Editing an antibody Fv against acylphosphatase

The target is acylphosphatase: MPRYEIIVKGRVQGVGFRAFTESIADKLGIKGYVKNLPDGTVEVVAEGDERALKELCSSLKAGPSMAYVDDLDIIEKEYTGEFRGFSVKF

The starting Fv, numbered sequentially along each chain: VH: QVQLVQSGAEVKKPGSSVKVSCKASGGFFSLSIISWVRQAPGQGLEWMGGIYRVLDTANYAQKFQGRVTITADESTSTAYMELSSLRSEDTAVYYCARDSDELKRVSLRGFVDMAIWGQGTTVTVSS VL: QSALTQPASVSASPGQSITISCTGTSSDIGDDAPFSWYQQHPGKAPKLLIFDVSKRPSGVSHRFSGSKSGNTASLTISGLQAEDEADYYCSSYTRSGLMVFGTGTKVTVL

Predicted complex (target, then binder):
Amino acid sequence: MPRYEIIVKGRVQGVGFRAFTESIADKLGIKGYVKNLPDGTVEVVAEGDERALKELCSSLKAGPSMAYVDDLDIIEKEYTGEFRGFSVKF
Amino acid sequence: QVQLVQSGAEVKKPGSSVKVSCKASGGFFSLSIISWVRQAPGQGLEWMGGIYRVLDTANYAQKFQGRVTITADESTSTAYMELSSLRSEDTAVYYCARDSDELKRVSLRGFVDMAIWGQGTTVTVSS
Amino acid sequence: QSALTQPASVSASPGQSITISCTGTSSDIGDDAPFSWYQQHPGKAPKLLIFDVSKRPSGVSHRFSGSKSGNTASLTISGLQAEDEADYYCSSYTRSGLMVFGTGTKVTVL
């Protein structure tokens, strides 16, 4: 199983992005977290099945209705197994 | 370490279609961006389009929009380019190429480094 | 369609340095679009030499360097060798995000 570390860029904070991401991750069985960063981006760290992670990326690019996603910067890393579920971090 | 092996040369009649395959061996396929570039005899390189595997979405150069279809099959690590309504000016060597995955990183803004190239497939369109 | 313009040919003697220009118009090429350079020997597939204006992939000689000023990217080949005789293409992106190749430059080693 892979791990994706994703930076979501655009108008992505204050638009329900983290709740949107959590909902999708739970539906797909993805573990990890989503967090707003000080630079205005959203960080998503996700571990799961490769097809689920790709589906997550597709959903993140679309974003919730109030968001405008300009780019995703995705790094693939080795699976750690450190997460018990998917959480929103502050 | 990653190689791209393309299907063999083809001779086609005007009005027909051609589908060129590009099989990846070694390395990661899932985050890669597969691009298609052609080169007519004595001419320069021409970008046709590419497929962004993480979104399973293809983009095409405007010149080829409506005639080209780029797809991929992850189970076989193979990309395909199909060009329809062939004309004599479509006679060219067709290359597939992909980004390096040394850093295992991709940006969806579409900036592609074509680090790995297939050997090319000669397509000849003649009546 | 927009093209990146390169000189048709450049020649020099072994050991010399050459520079190949690649110029796009500001109307066609994005302000922050990266530039790449490819080498192609006759009958062979292109090889990536430079990406993101000035970065070299693993295994590419430091004799190859890239730079950019305004809408003009440059490839410099220092210490020219016989095997550098090839065609060279730049590439970048249009304002709509589509890739475009330059017109190509034939390098001849005298």

All structures and binding changes described here are computational predictions, not experimental observations.

The first step makes the heavy-chain edits Val106Lys and Arg109Gln, both in CDR-H3. Val106 packs against target Ile74 and hydrogen-bonds to it backbone to backbone, while Arg109 forms a salt bridge with target Asp70 and contacts target Asp71. Predicted binding is far weaker, and the starting design remains the incumbent. The variant has no reliable placement on the target. Putting a charge against a hydrophobic residue and removing a salt bridge could each be costly, but their effects cannot be separated here.

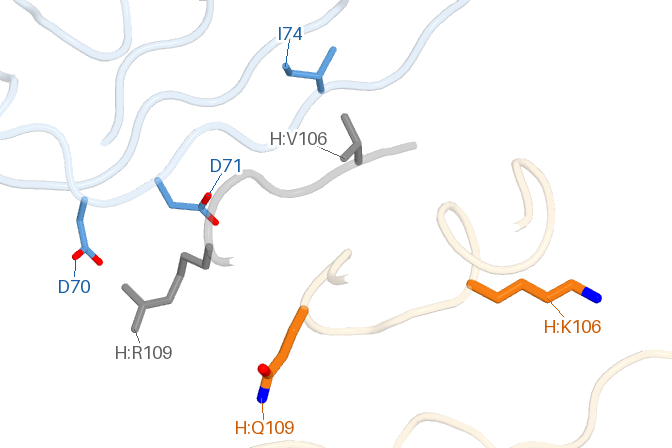
Heavy-chain Val106Lys and Arg109Gln overlaid on the earlier pose, with old side chains gray, new ones orange, and target Asp70, Asp71 and Ile74 blue. Dashes in these pictures mark polar contacts in a single prediction; some don't hold up in repeat predictions, and the text doesn't count them.

Next come heavy-chain Leu55His and Ser107Lys. Leu55, in CDR-H2, rests on Cys57 and Ser58 of a target helix, and Ser107, in CDR-H3, hydrogen-bonds to target Asp71. The pair makes predicted binding much weaker and is dropped. No dependable complex emerges. Histidine may be too polar to replace leucine, or lysine too long to reproduce serine's hydrogen bond.

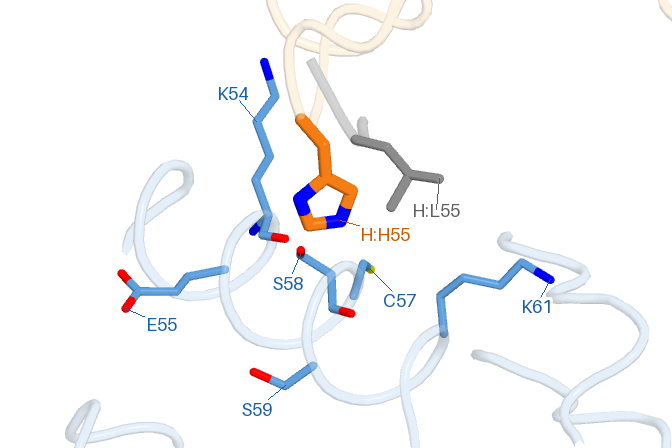
Heavy-chain Leu55His overlaid on the earlier pose, near target Cys57, Ser58 and Lys61.

Heavy-chain Arg53Ser changes a CDR-H2 residue whose positive charge lies close to that of target Lys54. Predicted binding is stronger, and this variant becomes the incumbent. The serine only grazes the lysine, and heavy-chain Leu108 gains packing against target Lys61. In this setting, the benefit may come from relieving charge repulsion, from the added packing, or from both.

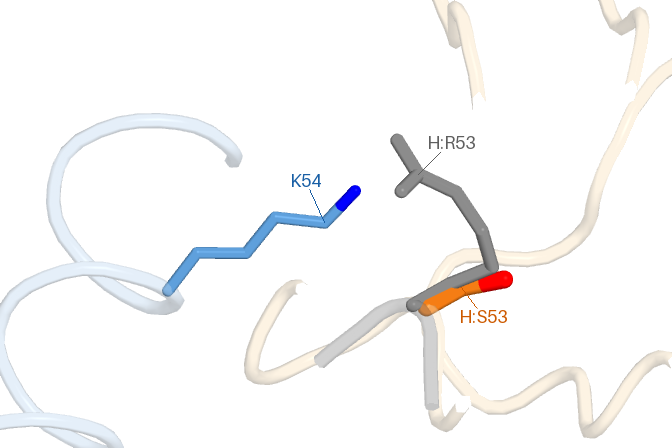
Heavy-chain Arg53Ser beside target Lys54.

Heavy-chain Leu55Pro returns to the leucine lying against target Cys57 and Ser58. The result is far weaker predicted binding, so leucine stays. The model cannot settle on a bound arrangement. Proline has less reach than leucine and restricts the backbone, so it may both lose the helix contact and distort the loop.

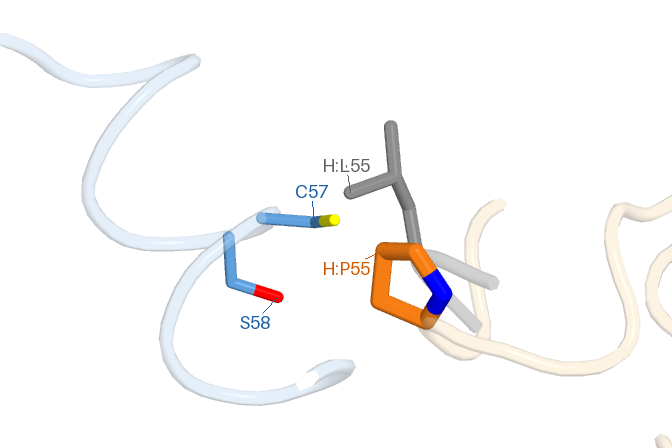
Heavy-chain Leu55Pro overlaid on the earlier pose, with target Cys57 and Ser58.

The next step combines heavy-chain Arg105Tyr and Val106His. In the incumbent, these CDR-H3 neighbours lie along a target strand, the arginine against Ile75 and the valine against Ile74. Binding is predicted to be much weaker, and neither edit is kept. With no trustworthy pose to inspect, one can only infer that the rings may fit poorly where the two backbones come together.

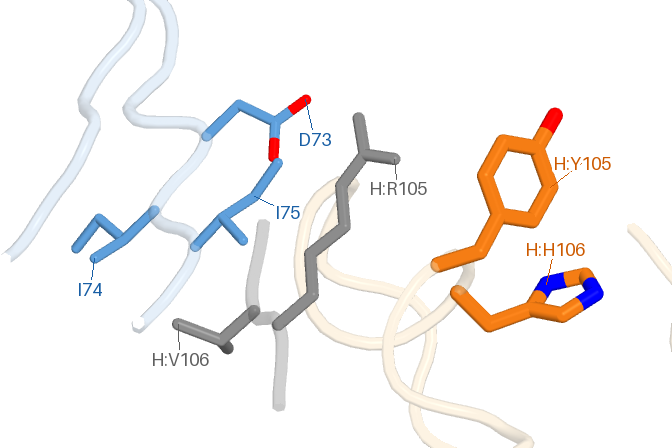
Heavy-chain Arg105Tyr and Val106His overlaid on the earlier pose, along target Asp73, Ile74 and Ile75.

Further along CDR-H3, heavy-chain Leu108Ser is paired with Phe111Gly. Leu108 packs against target Lys61 and Leu72, and its backbone hydrogen-bonds to target Asp71 and Leu72. Phe111 has no lasting target contact. Predicted binding comes out far weaker, leaving the incumbent in place. The variant finds no convincing pose. Serine probably gives up leucine's hydrophobic packing, though glycine could also loosen the loop.

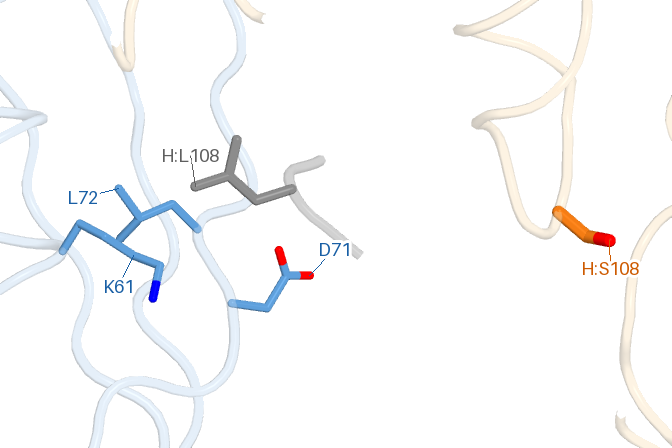
Heavy-chain Leu108Ser overlaid on the earlier pose, with target Lys61, Asp71 and Leu72.

Heavy-chain Leu31Phe, in CDR-H1, arrives with heavy-chain Arg105Thr. The leucine currently touches target Glu76, and the arginine target Ile75. This variant is set aside with much weaker predicted binding. Its position on the target is uncertain. Phenylalanine may crowd the interface, or threonine may be too short to supply the packing of arginine's long side chain.

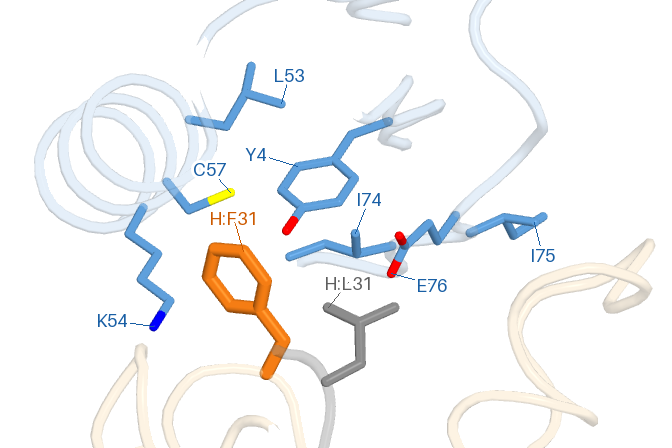
Heavy-chain Leu31Phe among target residues including Tyr4, Ile74 and Glu76.

Heavy-chain Val106Leu is then tried alone, enlarging the residue that both packs against target Ile74 and pairs with its backbone. Predicted binding is weaker, and valine is retained. Leucine keeps the backbone hydrogen bond but loses the packing. In CDR-H2, heavy-chain Val54 also loses its contact with target Ile74, and heavy-chain Leu55 its contact with target Ser58. Hydrophobicity alone seems insufficient: valine's compact, beta-branched shape probably lets both loops sit close to the target.

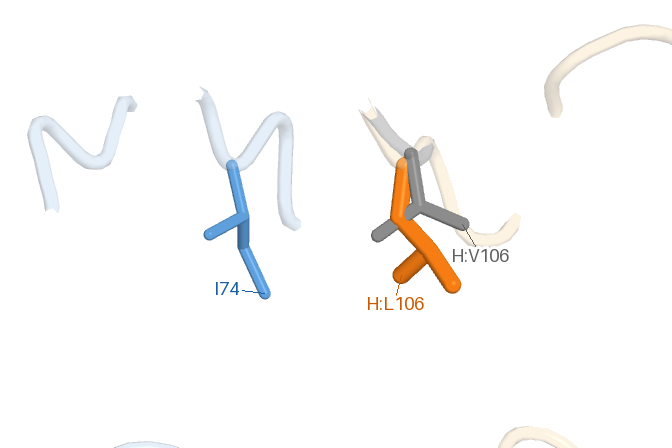
Heavy-chain Val106Leu beside target Ile74.

The following step makes heavy-chain Ile33Val and Val54Ile. Ile33, in CDR-H1, has no consistent target contact, while Val54 touches target Cys57 and Ile74. Stronger predicted binding carries both edits into the incumbent. Heavy-chain Val33 stays out of contact, but Ile54 keeps valine's partners and also reaches target Tyr4 and Lys54. Nearby, heavy-chain Leu55 gains packing against target Lys61, and heavy-chain Asp56 forms a salt bridge with target Lys54. Isoleucine's extra carbon plausibly fills space between helix and strands, although the edit at position 33 may contribute indirectly.

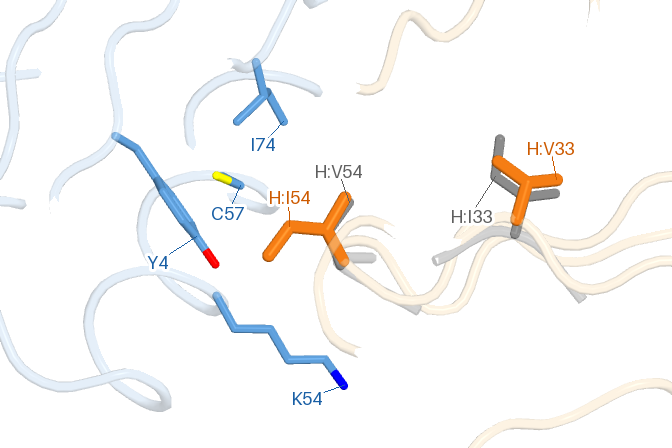
Heavy-chain Val54Ile and Ile33Val, with target Tyr4, Lys54, Cys57 and Ile74.

Heavy-chain Ser53Arg and Val112Thr come next. Ser53 now hydrogen-bonds through its backbone to target Lys54, and Val112, in CDR-H3, makes no regular contact. Predicted binding is essentially unchanged, so the incumbent stands. The arginine keeps the backbone bond while bringing like charges together again, and the threonine remains off the target. Arginine may cost less now that heavy-chain Asp56 pairs with the same lysine, or the two edits may offset each other.

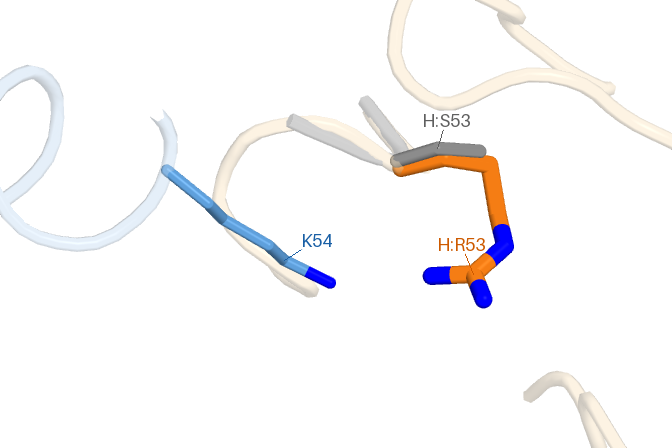
Heavy-chain Ser53Arg beside target Lys54.

Another step joins heavy-chain Arg105Ile with Val106His. Here Arg105 has a salt bridge to target Asp73 as well as packing against target Ile75, and Val106 still holds target Ile74. The prediction is far weaker binding, and both edits are discarded. No clear binding mode is found. Isoleucine cannot make the salt bridge, and histidine may be too bulky for a position where even leucine fits poorly. Either could account for the loss.

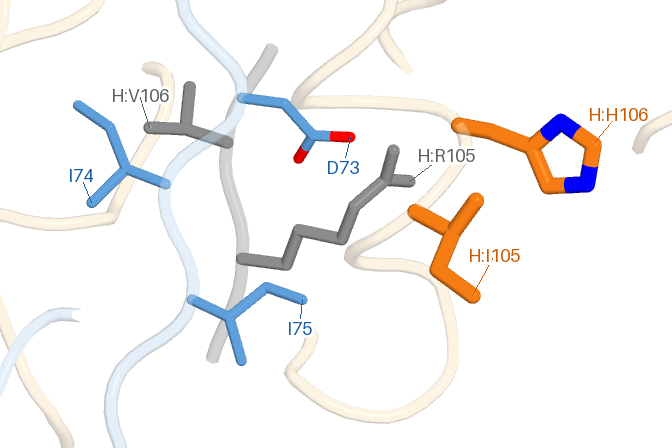
Heavy-chain Arg105Ile and Val106His overlaid on the earlier pose, along target Asp73, Ile74 and Ile75.

Heavy-chain Ser53Arg is now combined with Leu103Arg. The serine has its backbone bond to target Lys54, whereas Leu103, in CDR-H3, has no stable partner on the target. Predicted binding becomes stronger, and both arginines enter the incumbent. Heavy-chain Arg53 retains the backbone bond despite the nearby like charge, Arg103 makes no persistent contact, and heavy-chain Ser30 gains packing against target Glu50. These contacts do little to explain the gain. The neutral result of the earlier Ser53Arg pairing hints at an indirect effect of Arg103, but that edit is not tested alone.

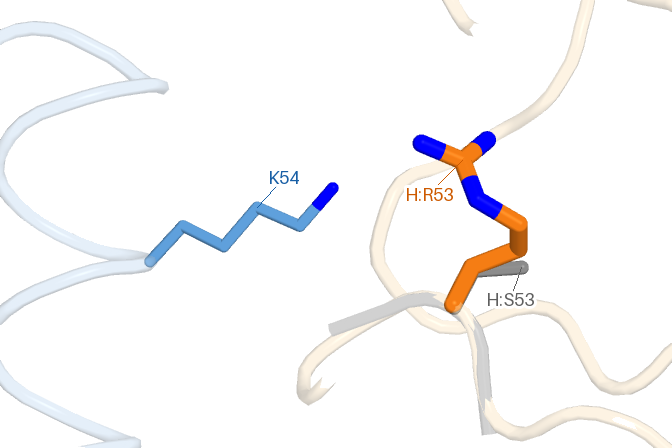
Heavy-chain Ser53Arg with target Lys54.

Heavy-chain Lys104Trp alters a CDR-H3 residue that pairs its backbone with that of target Glu76. Much weaker predicted binding follows, and lysine stays. The complex is too uncertain to read contacts from. Tryptophan could in principle make the same backbone bond, so its bulk may disturb the pairing, or the positive charge may matter beside this acidic strand.

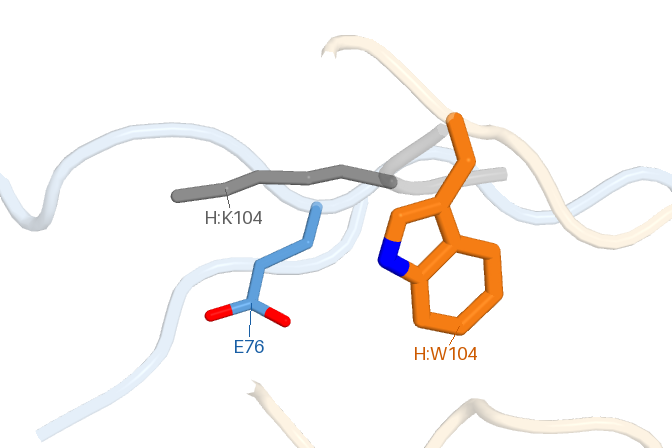
Heavy-chain Lys104Trp overlaid on the earlier pose, beside target Glu76.

Heavy-chain Met114Lys changes a residue near the base of CDR-H3 that has no sustained contact with the target. Binding is predicted to be weaker, so methionine is kept. The lysine does not engage the target either, but heavy-chain Arg109 loses its salt bridge with target Asp70. This suggests that methionine helps support the loop's shape from behind.

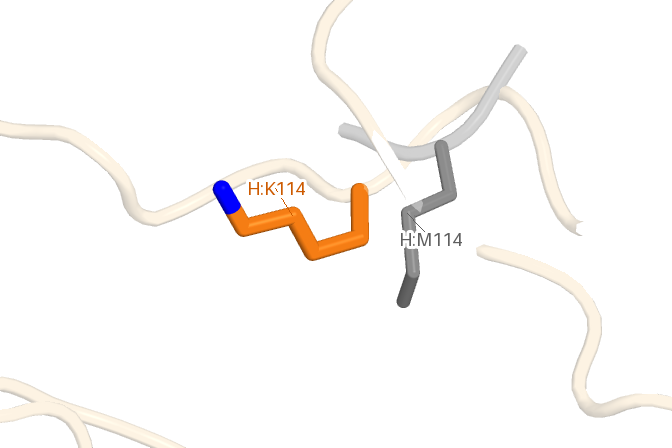
Heavy-chain Met114Lys, with no target residue close enough to draw.

Heavy-chain Ser32Asp, in CDR-H1, is tried with light-chain Val53Asp, in CDR-L2. Neither original residue steadily touches the target. Predicted binding is weaker, and the incumbent holds. Neither aspartate makes a steady contact, so the interface offers no direct explanation. Added negative charge might be unfavorable for approaching the target's acidic strand, or might unsettle the loops.

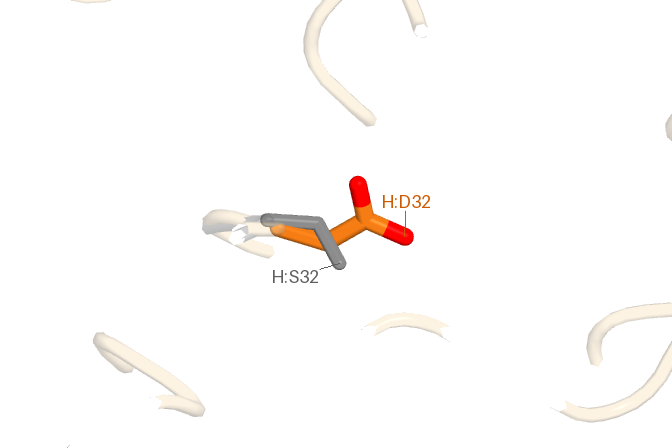
Heavy-chain Ser32Asp, with no target residue near enough to show.

Heavy-chain Arg105Asn replaces only the arginine that bridges to target Asp73 and lies against target Ile75. Predicted binding is far weaker, and the edit is rejected. No reliable pose remains. This step isolates position 105, and the likely lesson is that it needs length and positive charge, a combination also missing from the tyrosine, threonine and isoleucine tried in pairs.

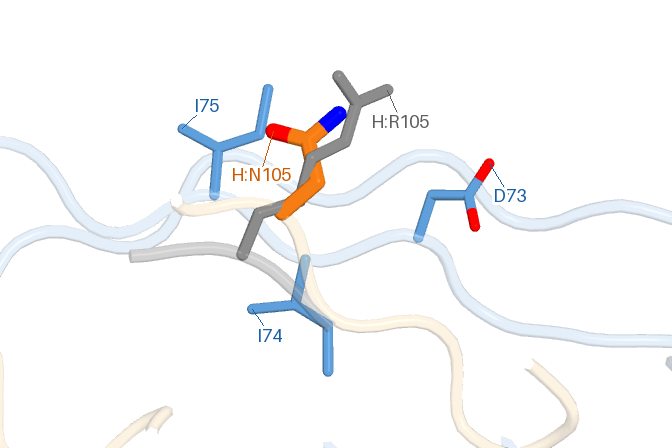
Heavy-chain Arg105Asn with target Asp73, Ile74 and Ile75.

Heavy-chain Ile54Tyr is paired with Lys104Asp. Ile54 nestles among target Tyr4, Lys54, Cys57 and Ile74, and heavy-chain Lys104 bonds to the backbone of target Glu76. Together the edits give much weaker predicted binding, and neither is adopted. The Fv cannot be placed with confidence. Tyrosine may overfill the space that suits isoleucine, while aspartate may be repelled by target Glu76.

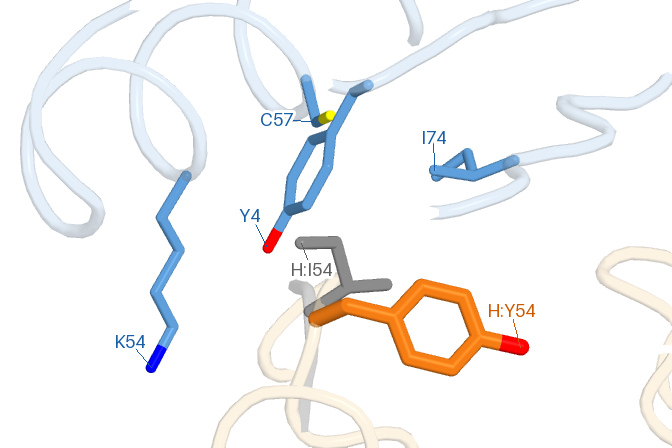
Heavy-chain Ile54Tyr overlaid on the earlier pose, among target Tyr4, Lys54, Cys57 and Ile74.

The best design overall carries heavy-chain Ile33Val, Val54Ile and Leu103Arg, with heavy-chain position 53 back at its original arginine. Its predicted binding is far stronger than that of the starting design, and its interface is modelled with moderate confidence.

Its sequence is: VH: QVQLVQSGAEVKKPGSSVKVSCKASGGFFSLSVISWVRQAPGQGLEWMGGIYRILDTANYAQKFQGRVTITADESTSTAYMELSSLRSEDTAVYYCARDSDERKRVSLRGFVDMAIWGQGTTVTVSS VL: QSALTQPASVSASPGQSITISCTGTSSDIGDDAPFSWYQQHPGKAPKLLIFDVSKRPSGVSHRFSGSKSGNTASLTISGLQAEDEADYYCSSYTRSGLMVFGTGTKVTVL

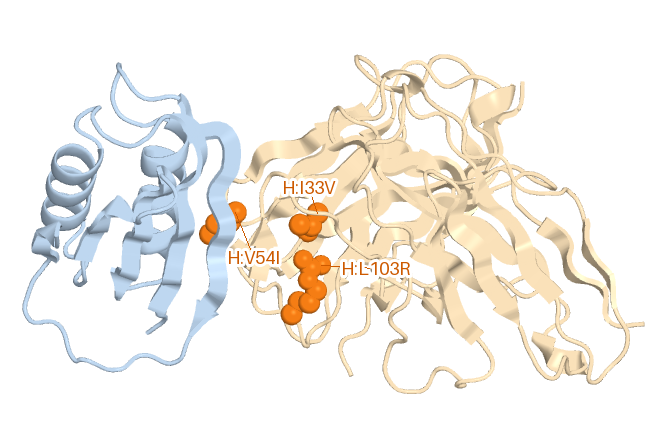
The whole final complex, with the target pale blue, the binder pale orange and the side chains that differ from the start as orange spheres.

Against this target, the predictions favor a CDR-H3 that runs along the strand from target Asp70 to Glu76, pairing backbones through heavy-chain Lys104, Val106 and Leu108. Single edits support lysine over a bulky aromatic at 104, a long, positive arginine at 105 and a compact valine at 106. Hydrogen bonding by heavy-chain Ser107, hydrophobic packing by Leu108 and the salt bridge from Arg109 also look worth keeping, though that evidence comes from paired edits.

On the helix side, the predictions favor medium-sized aliphatic residues at heavy-chain 54 and 55, with isoleucine and leucine in the best design. Heavy-chain Asp56 and framework Glu74 supply negative charge to target Lys54, while heavy-chain Ser30 and Leu31 meet target Glu50 and the patch around target Tyr4, respectively. Heavy-chain 53 can be serine or arginine, depending on its surroundings. The predictions disfavor proline at heavy-chain 55, lysine in place of heavy-chain Met114, and the variants that add rings at close contacts or extra acidic residues in the loops.